The site on this CRM domain-containing protein from Pseudomonadota mixes charged and nonpolar side chains across helices and loops. A binder, here a nanobody, faces the problem of covering the nonpolar surface without burying charges that lack a partner. All structures and outcomes below are computed, and none has been tested experimentally.

Target sequence: MLQISSAQRRELRAKAHDLNPVVSIAENGLTEGVLKEIEMNLNAHELIKIRVYGDSRENRLAYYEQICARLGAAPVQHIGKLLVVFRPIPAEIAAVNAKKAPKPRRPIPAAPRKSKRAFQG

Starting nanobody: QVQLVESGGGSVQAGGSLRLSCAASGSIYGFVSMGWYRQAPGKQRELVAAITFAGRAVYADFVKGRFTISRDNAKNTVYLQMNSLKPEDTAVYYCKATVIEGPGTAGLYDYWGQGTQVTVSS

Backbone model:
Amino acid sequence: MLQISSAQRRELRAKAHDLNPVVSIAENGLTEGVLKEIEMNLNAHELIKIRVYGDSRENRLAYYEQICARLGAAPVQHIGKLLVVFRPIPAEIAAVNAKKAPKPRRPIPAAPRKSKRAFQG
Amino acid sequence: QVQLVESGGGSVQAGGSLRLSCAASGSIYGFVSMGWYRQAPGKQRELVAAITFAGRAVYADFVKGRFTISRDNAKNTVYLQMNSLKPEDTAVYYCKATVIEGPGTAGLYDYWGQGTQVTVSS
């Protein structure tokens, strides 16, 4: 798992306070599909919250350890049924992600509604 | 602080192979990735390959499958296997390690090796 200092962890906790969960771990547990979803969100946001459904603290701790070990993420905070994880995106990966960003066709302007924006263009 | 020691550079004939190594030592907290850059005279330093702690590798387009980056997490060492070398691969090759440390919060900090010369003769 990624190692971070106590000072770094404290700052990440403060940043995480206002985040909404972006991934859930449901009754089927920490499946390969859930791990892929967690990694996709780490690649996009670096710092994420994970909601764990169910009542087992032991399961939450096991999931947390597996997530951080397998994905190379740092544990930031375990509070209630929420797991906060951090994995920064190095510059080389960020550059690749930018090249793979969707190449949207220019948005076709929405058909005019009874709104002011469509014709002002 | 992190120190990087490169090895494995040298001279080789076109079509030959070299294996570069870079060992990281010192206080390695928040280790994120390692990689290789190169710089030929009169050119800008350019990415060759990088690999994350989790094993995700990226390569520059010019590599075209000729080079393979790998790592040994137990030794904090990254390797670059360079096959089918061409004269245009001649450059100083630099190891880079990216970590989370220093005065900035959640900031990334890069450490660089001193470089190892690779020379590919026709």

Numbering is sequential along each chain, not by an antibody scheme. Each round makes substitutions in the parent sequence, the best nanobody so far.

## Round 1

In this model, A54G, R56W and A106V appear to leave the binder far better at binding. In CDR2, R56 lay against target I93 and near the like charge of K100, whereas W56 packs on target K36, E39 and M40. Trading possible repulsion for a broad ring plausibly helps, although the substitutions are not separated. The pose shifts, binder T52 hydrogen-bonds to target E39, and V106 in CDR3 reaches target Q8 and F119. This becomes the parent sequence.

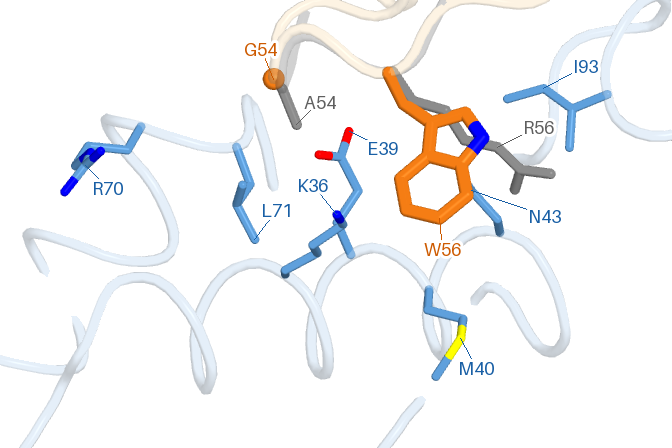
R56W and A54G near target K36, E39, M40 and L71, with the old binder overlaid on the new pose (old side chains gray, new orange, target blue). Throughout, dashed lines are the polar contacts of just the one model drawn; the discussion ignores those that don't recur across predictions.

## Round 2

If Y29F, S33G, G104L and V106Y are introduced, the predicted verdict is impairment. Y106 gains a hydrogen bond to target E46, but CDR1 position 33 loses target P90 and binder F53 loses target R70, which may cost more. The parent sequence stands.

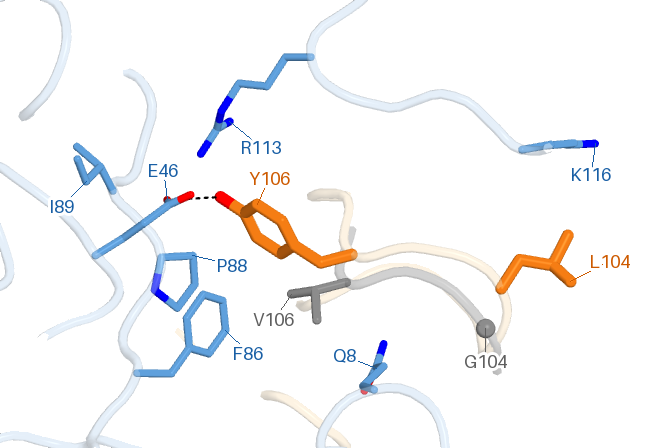
V106Y and G104L near target Q8, E46 and F86.

## Round 3

Following Y29M, F53E and G102L, the modelled complex is much less stable. F53 in CDR2 covered target R70, L71 and G72, while E53 keeps only G72 in a shifted pose. A carboxylate is probably a poor replacement for a ring on this patch. None is kept.

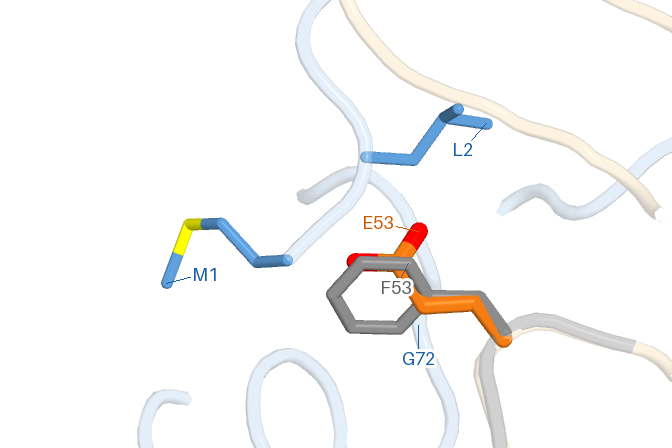
F53E near target M1, L2 and G72.

## Round 4

Carrying V58N, G104Y and L108Y, the predicted complex appears far less stable than that of the parent sequence, which is retained. L108 in CDR3 rested on target P88, but the variant cannot be placed reliably, so contacts cannot explain the loss.

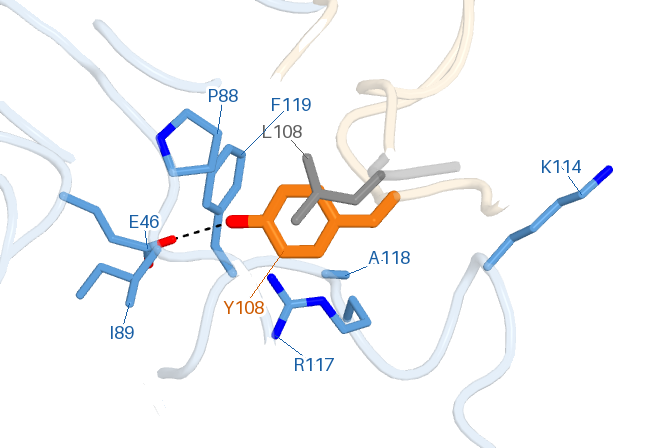
L108Y near target E46, P88 and I89.

## Round 5

Introduced into the parent sequence, F31K, S33W, F53V and G102L produce a predicted loss in binding. W33 reaches target N43, I89 and I93, but V53 holds only target G72, and binder L47 and A50 leave target E92. The bulky indole may displace its neighbours, and the variant is dropped.

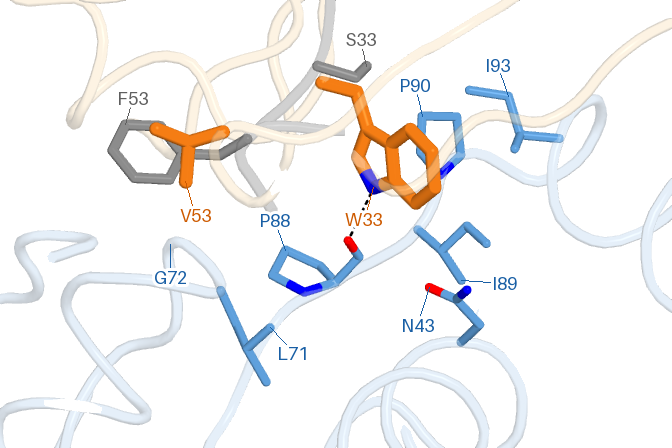
S33W and F53V near target N43, G72, P90 and I93.

## Round 6

G55Y, W56H and L108Y appear to leave the modelled binder much worse at binding. H56 gives up target K36, E39 and M40 for I93, suggesting that the smaller ring cannot hold that helix. Y108 adds a hydrogen bond to target E46, but the set is discarded.

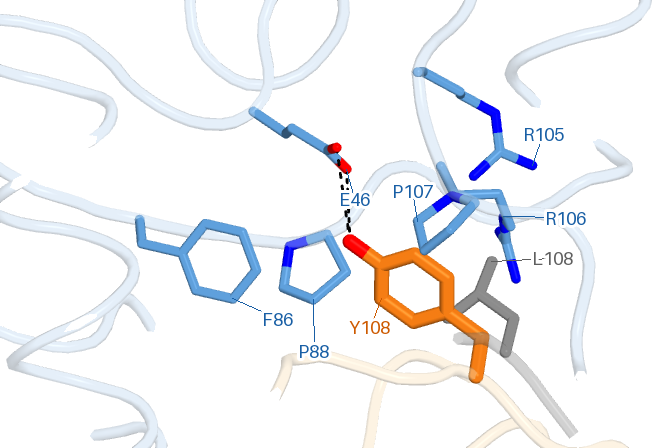
L108Y near target E46, F86 and P88.

## Round 7

With G54L, G104T, T105G and V106R, the computed verdict is severe impairment. L54 packs on target L35, E39 and L71, but the pose moves, parting binder F53 from target G72 and W56 from target E39. R106 loses target Q8 and F119. Crowding at position 54 may contribute, and the parent sequence stays.

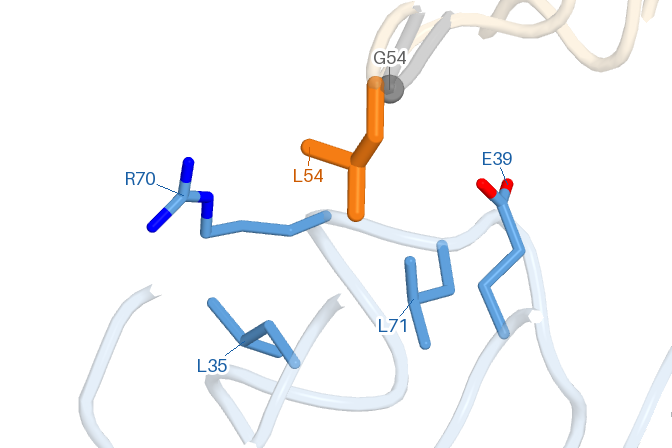
G54L near target L35, E39 and L71.

## Round 8

Following Y29S, A50Y, T52D and G107Y, the complex is predicted to be far less stable. D52 forms a salt bridge with target R87 but faces the like charge of target E39, formerly its hydrogen-bond partner. A neutral hydroxyl probably fits better between opposite charges. Y50 moves from target E92 to P90 and I93. None is carried forward.

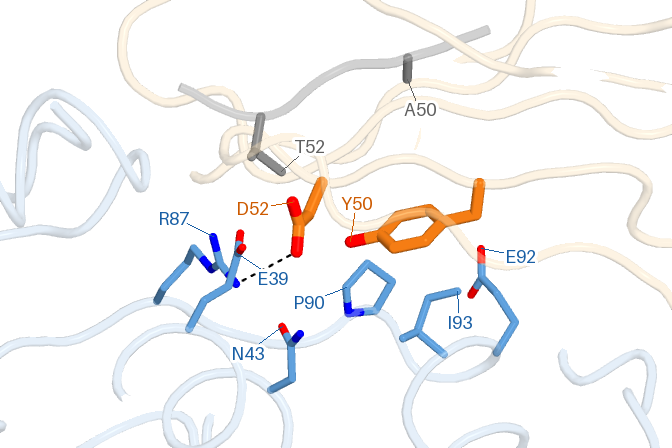
T52D and A50Y near target E39, R87, P90 and E92.

## Round 9

Carrying F53M, K96S and I100A, the modelled complex appears less stable. S96 in CDR3 cannot keep the salt bridge to target E92, A100 only grazes target L2 and P88, and M53 loosens on target R70 to G72. Any of these losses could matter, and the parent sequence remains.

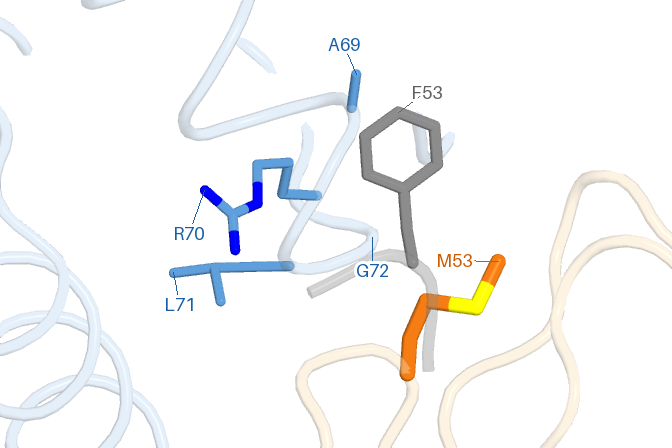
F53M near target R70, L71 and G72.

## Round 10

Y29F, V58I and V106Y produce no net change in predicted binding and are not adopted. F29 gains target Q3 and I58 gains target E92 and I93, while Y106 has no lasting contact. The two aromatic substitutions also appeared in round 2, hinting that S33G or G104L drove that loss, unless I58 compensates here.

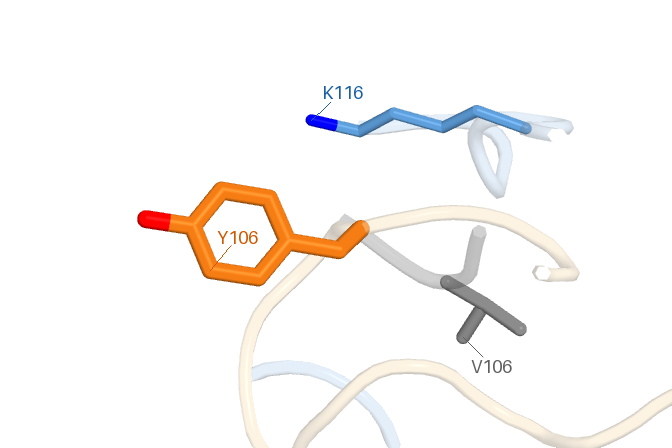
V106Y with target K116.

## Round 11

In this model, V32I, I100V and E101A appear to improve binding. I32 in CDR1 adds target P88 to its P90 contact, while V100 releases P88 and keeps target L2. Position 101 has no steady partner before or after. This exchange does not clearly explain the gain, but the variant becomes the parent sequence.

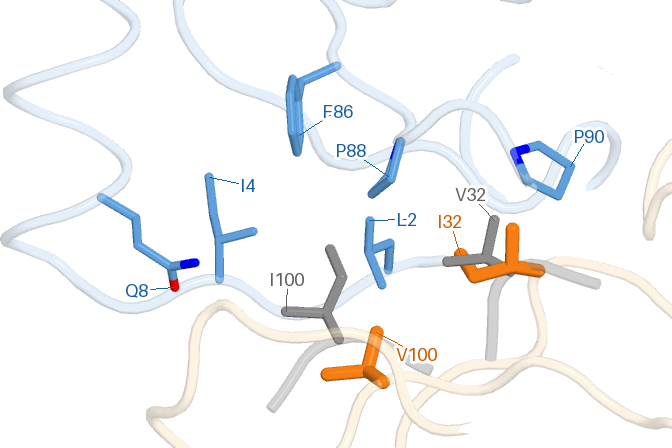
V32I and I100V near target L2, P88 and P90.

## Round 12

If G54R, W56H and L108Y are introduced, binding is predicted to suffer greatly. R54 forms a salt bridge with target E39, but binder T52 loses its hydrogen bond there and F53 leaves target R70 and L71. H56 again lies on target I93. The new ion pair seems unable to offset the CDR2 losses, and the set is rejected.

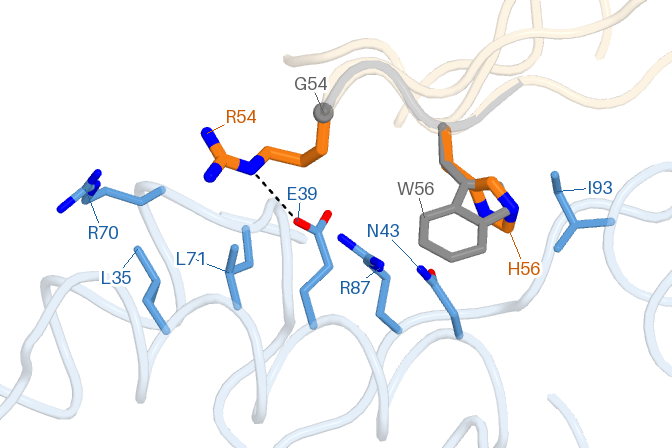
G54R and W56H near target E39, L71 and I93.

## Round 13

Following G30A, F53L and L108F, the modelled complex is less stable. F108 preserves the contact with target P88, but L53 only brushes the patch that F53 covered, suggesting that a flat ring matters beyond hydrophobicity. The parent sequence is unchanged.

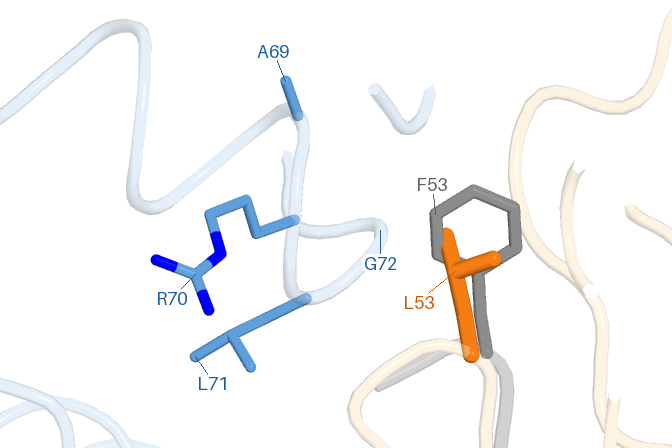
F53L near target A69, R70, L71 and G72.

## Round 14

Carrying I28T, G30L, A50M and G104Y, the predicted complex appears more stable. L30 in CDR1 packs on target M1, L2 and G72, where glycine hardly reached L2. M50 in CDR2 extends from target E92 to P90 and I93, and the binder's G102 backbone hydrogen-bonds to target Q8. T28 and Y104 touch little, so added nonpolar packing is a likely explanation. All four enter the parent sequence.

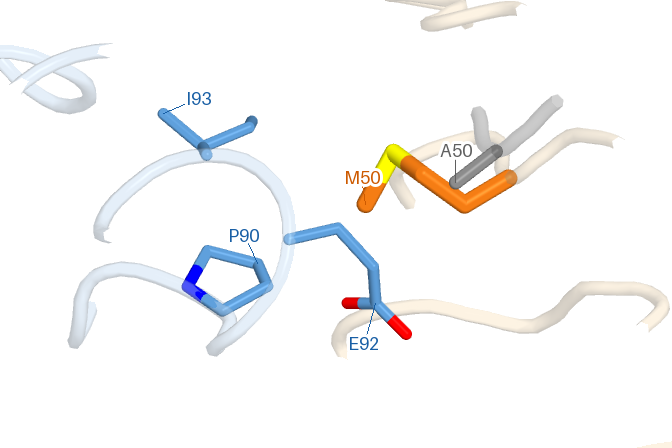
A50M near target P90, E92 and I93.

## Round 15

G54T, K96F and G102F produce a large loss in predicted binding. T54 hydrogen-bonds to target E39, but F96 trades the salt bridge with target E92 for packing, probably a poor exchange beside a carboxylate. F102 loses the backbone bond to target Q8, and the pose shifts. None is retained.

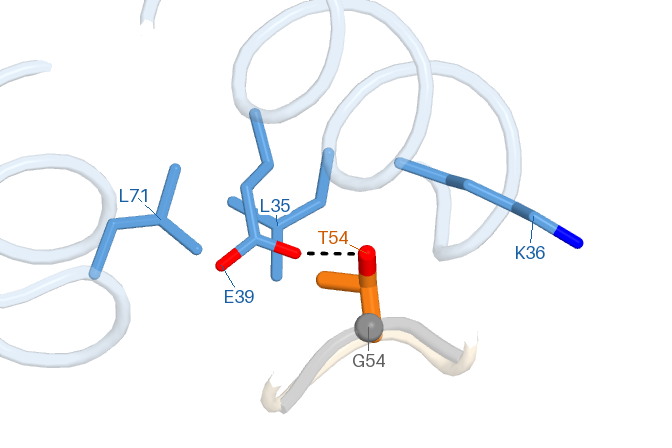
G54T near target K36, E39 and L71.

## Round 16

M50L, T52W and W56Q appear to leave the binder far worse in the model. L50 retains only target I93, W52 exchanges the hydrogen bond to target E39 for one to N43, and Q56 loses target K36. New backbone bonds to target E39 apparently cannot compensate, so the parent sequence holds.

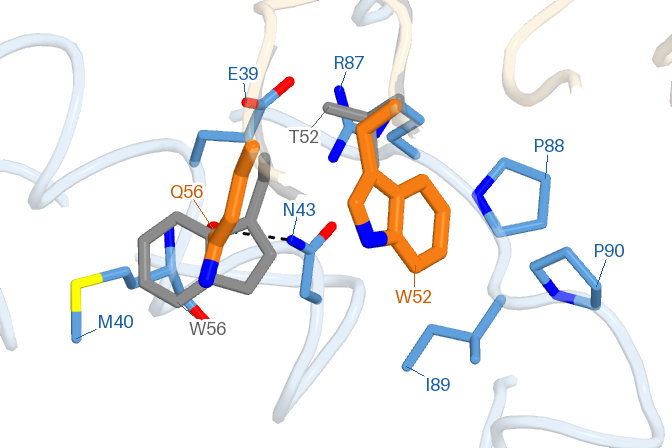
T52W and W56Q near target E39, M40, N43 and R87.

## Round 17

With S33L, G55D and V106L, the predicted verdict is strong impairment. L106 leaves target Q8, F86 and P88 for Q3, and the shifted pose strips binder L30 of its three partners. L33 adds target E92, but the lost packing probably dominates, and the variant is set aside.

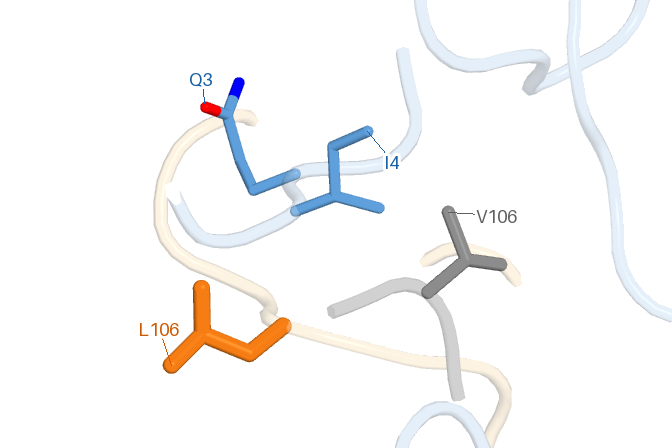
V106L near target Q3 and I4.

## What the target favors

The best design comes from round 14 and also carries the substitutions of rounds 1 and 11. It has a confidently modelled interface and is predicted to bind far better than the start.

Final nanobody: QVQLVESGGGSVQAGGSLRLSCAASGSTYLFISMGWYRQAPGKQRELVAMITFGGWAVYADFVKGRFTISRDNAKNTVYLQMNSLKPEDTAVYYCKATVVAGPYTVGLYDYWGQGTQVTVSS

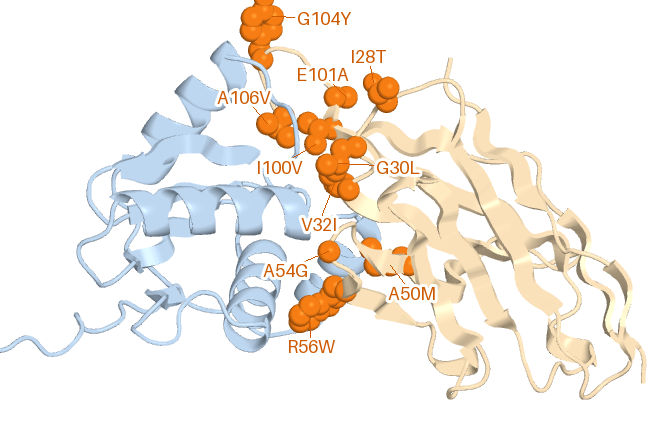
The final complex, with the target pale blue, the binder pale orange and the changed side chains as orange spheres.

Because substitutions came in groups, each preference is an inference. The predictions favor aromatic CDR2 side chains, with W56 on target K36, E39 and M40, and F53 on target R70 to G72. They also favor moderate aliphatic residues, with binder L30, I32, M50, V100, V106 and L108 covering the target's N-terminus and its F86 to I93 stretch, and a small S33 against target P90.

The favored polar anchors are binder K96 and framework Y37 at target E92, binder T52 at target E39, and the backbone of binder G102 and P103 at target Q8 and S5. The predictions argue against replacing the two CDR2 rings, losing K96, placing an acid at 52, adding side chains at glycines 54, 55 and 102, or putting an aromatic residue at 108. New hydrogen bonds and salt bridges offer little predicted benefit when existing packing is lost alongside them.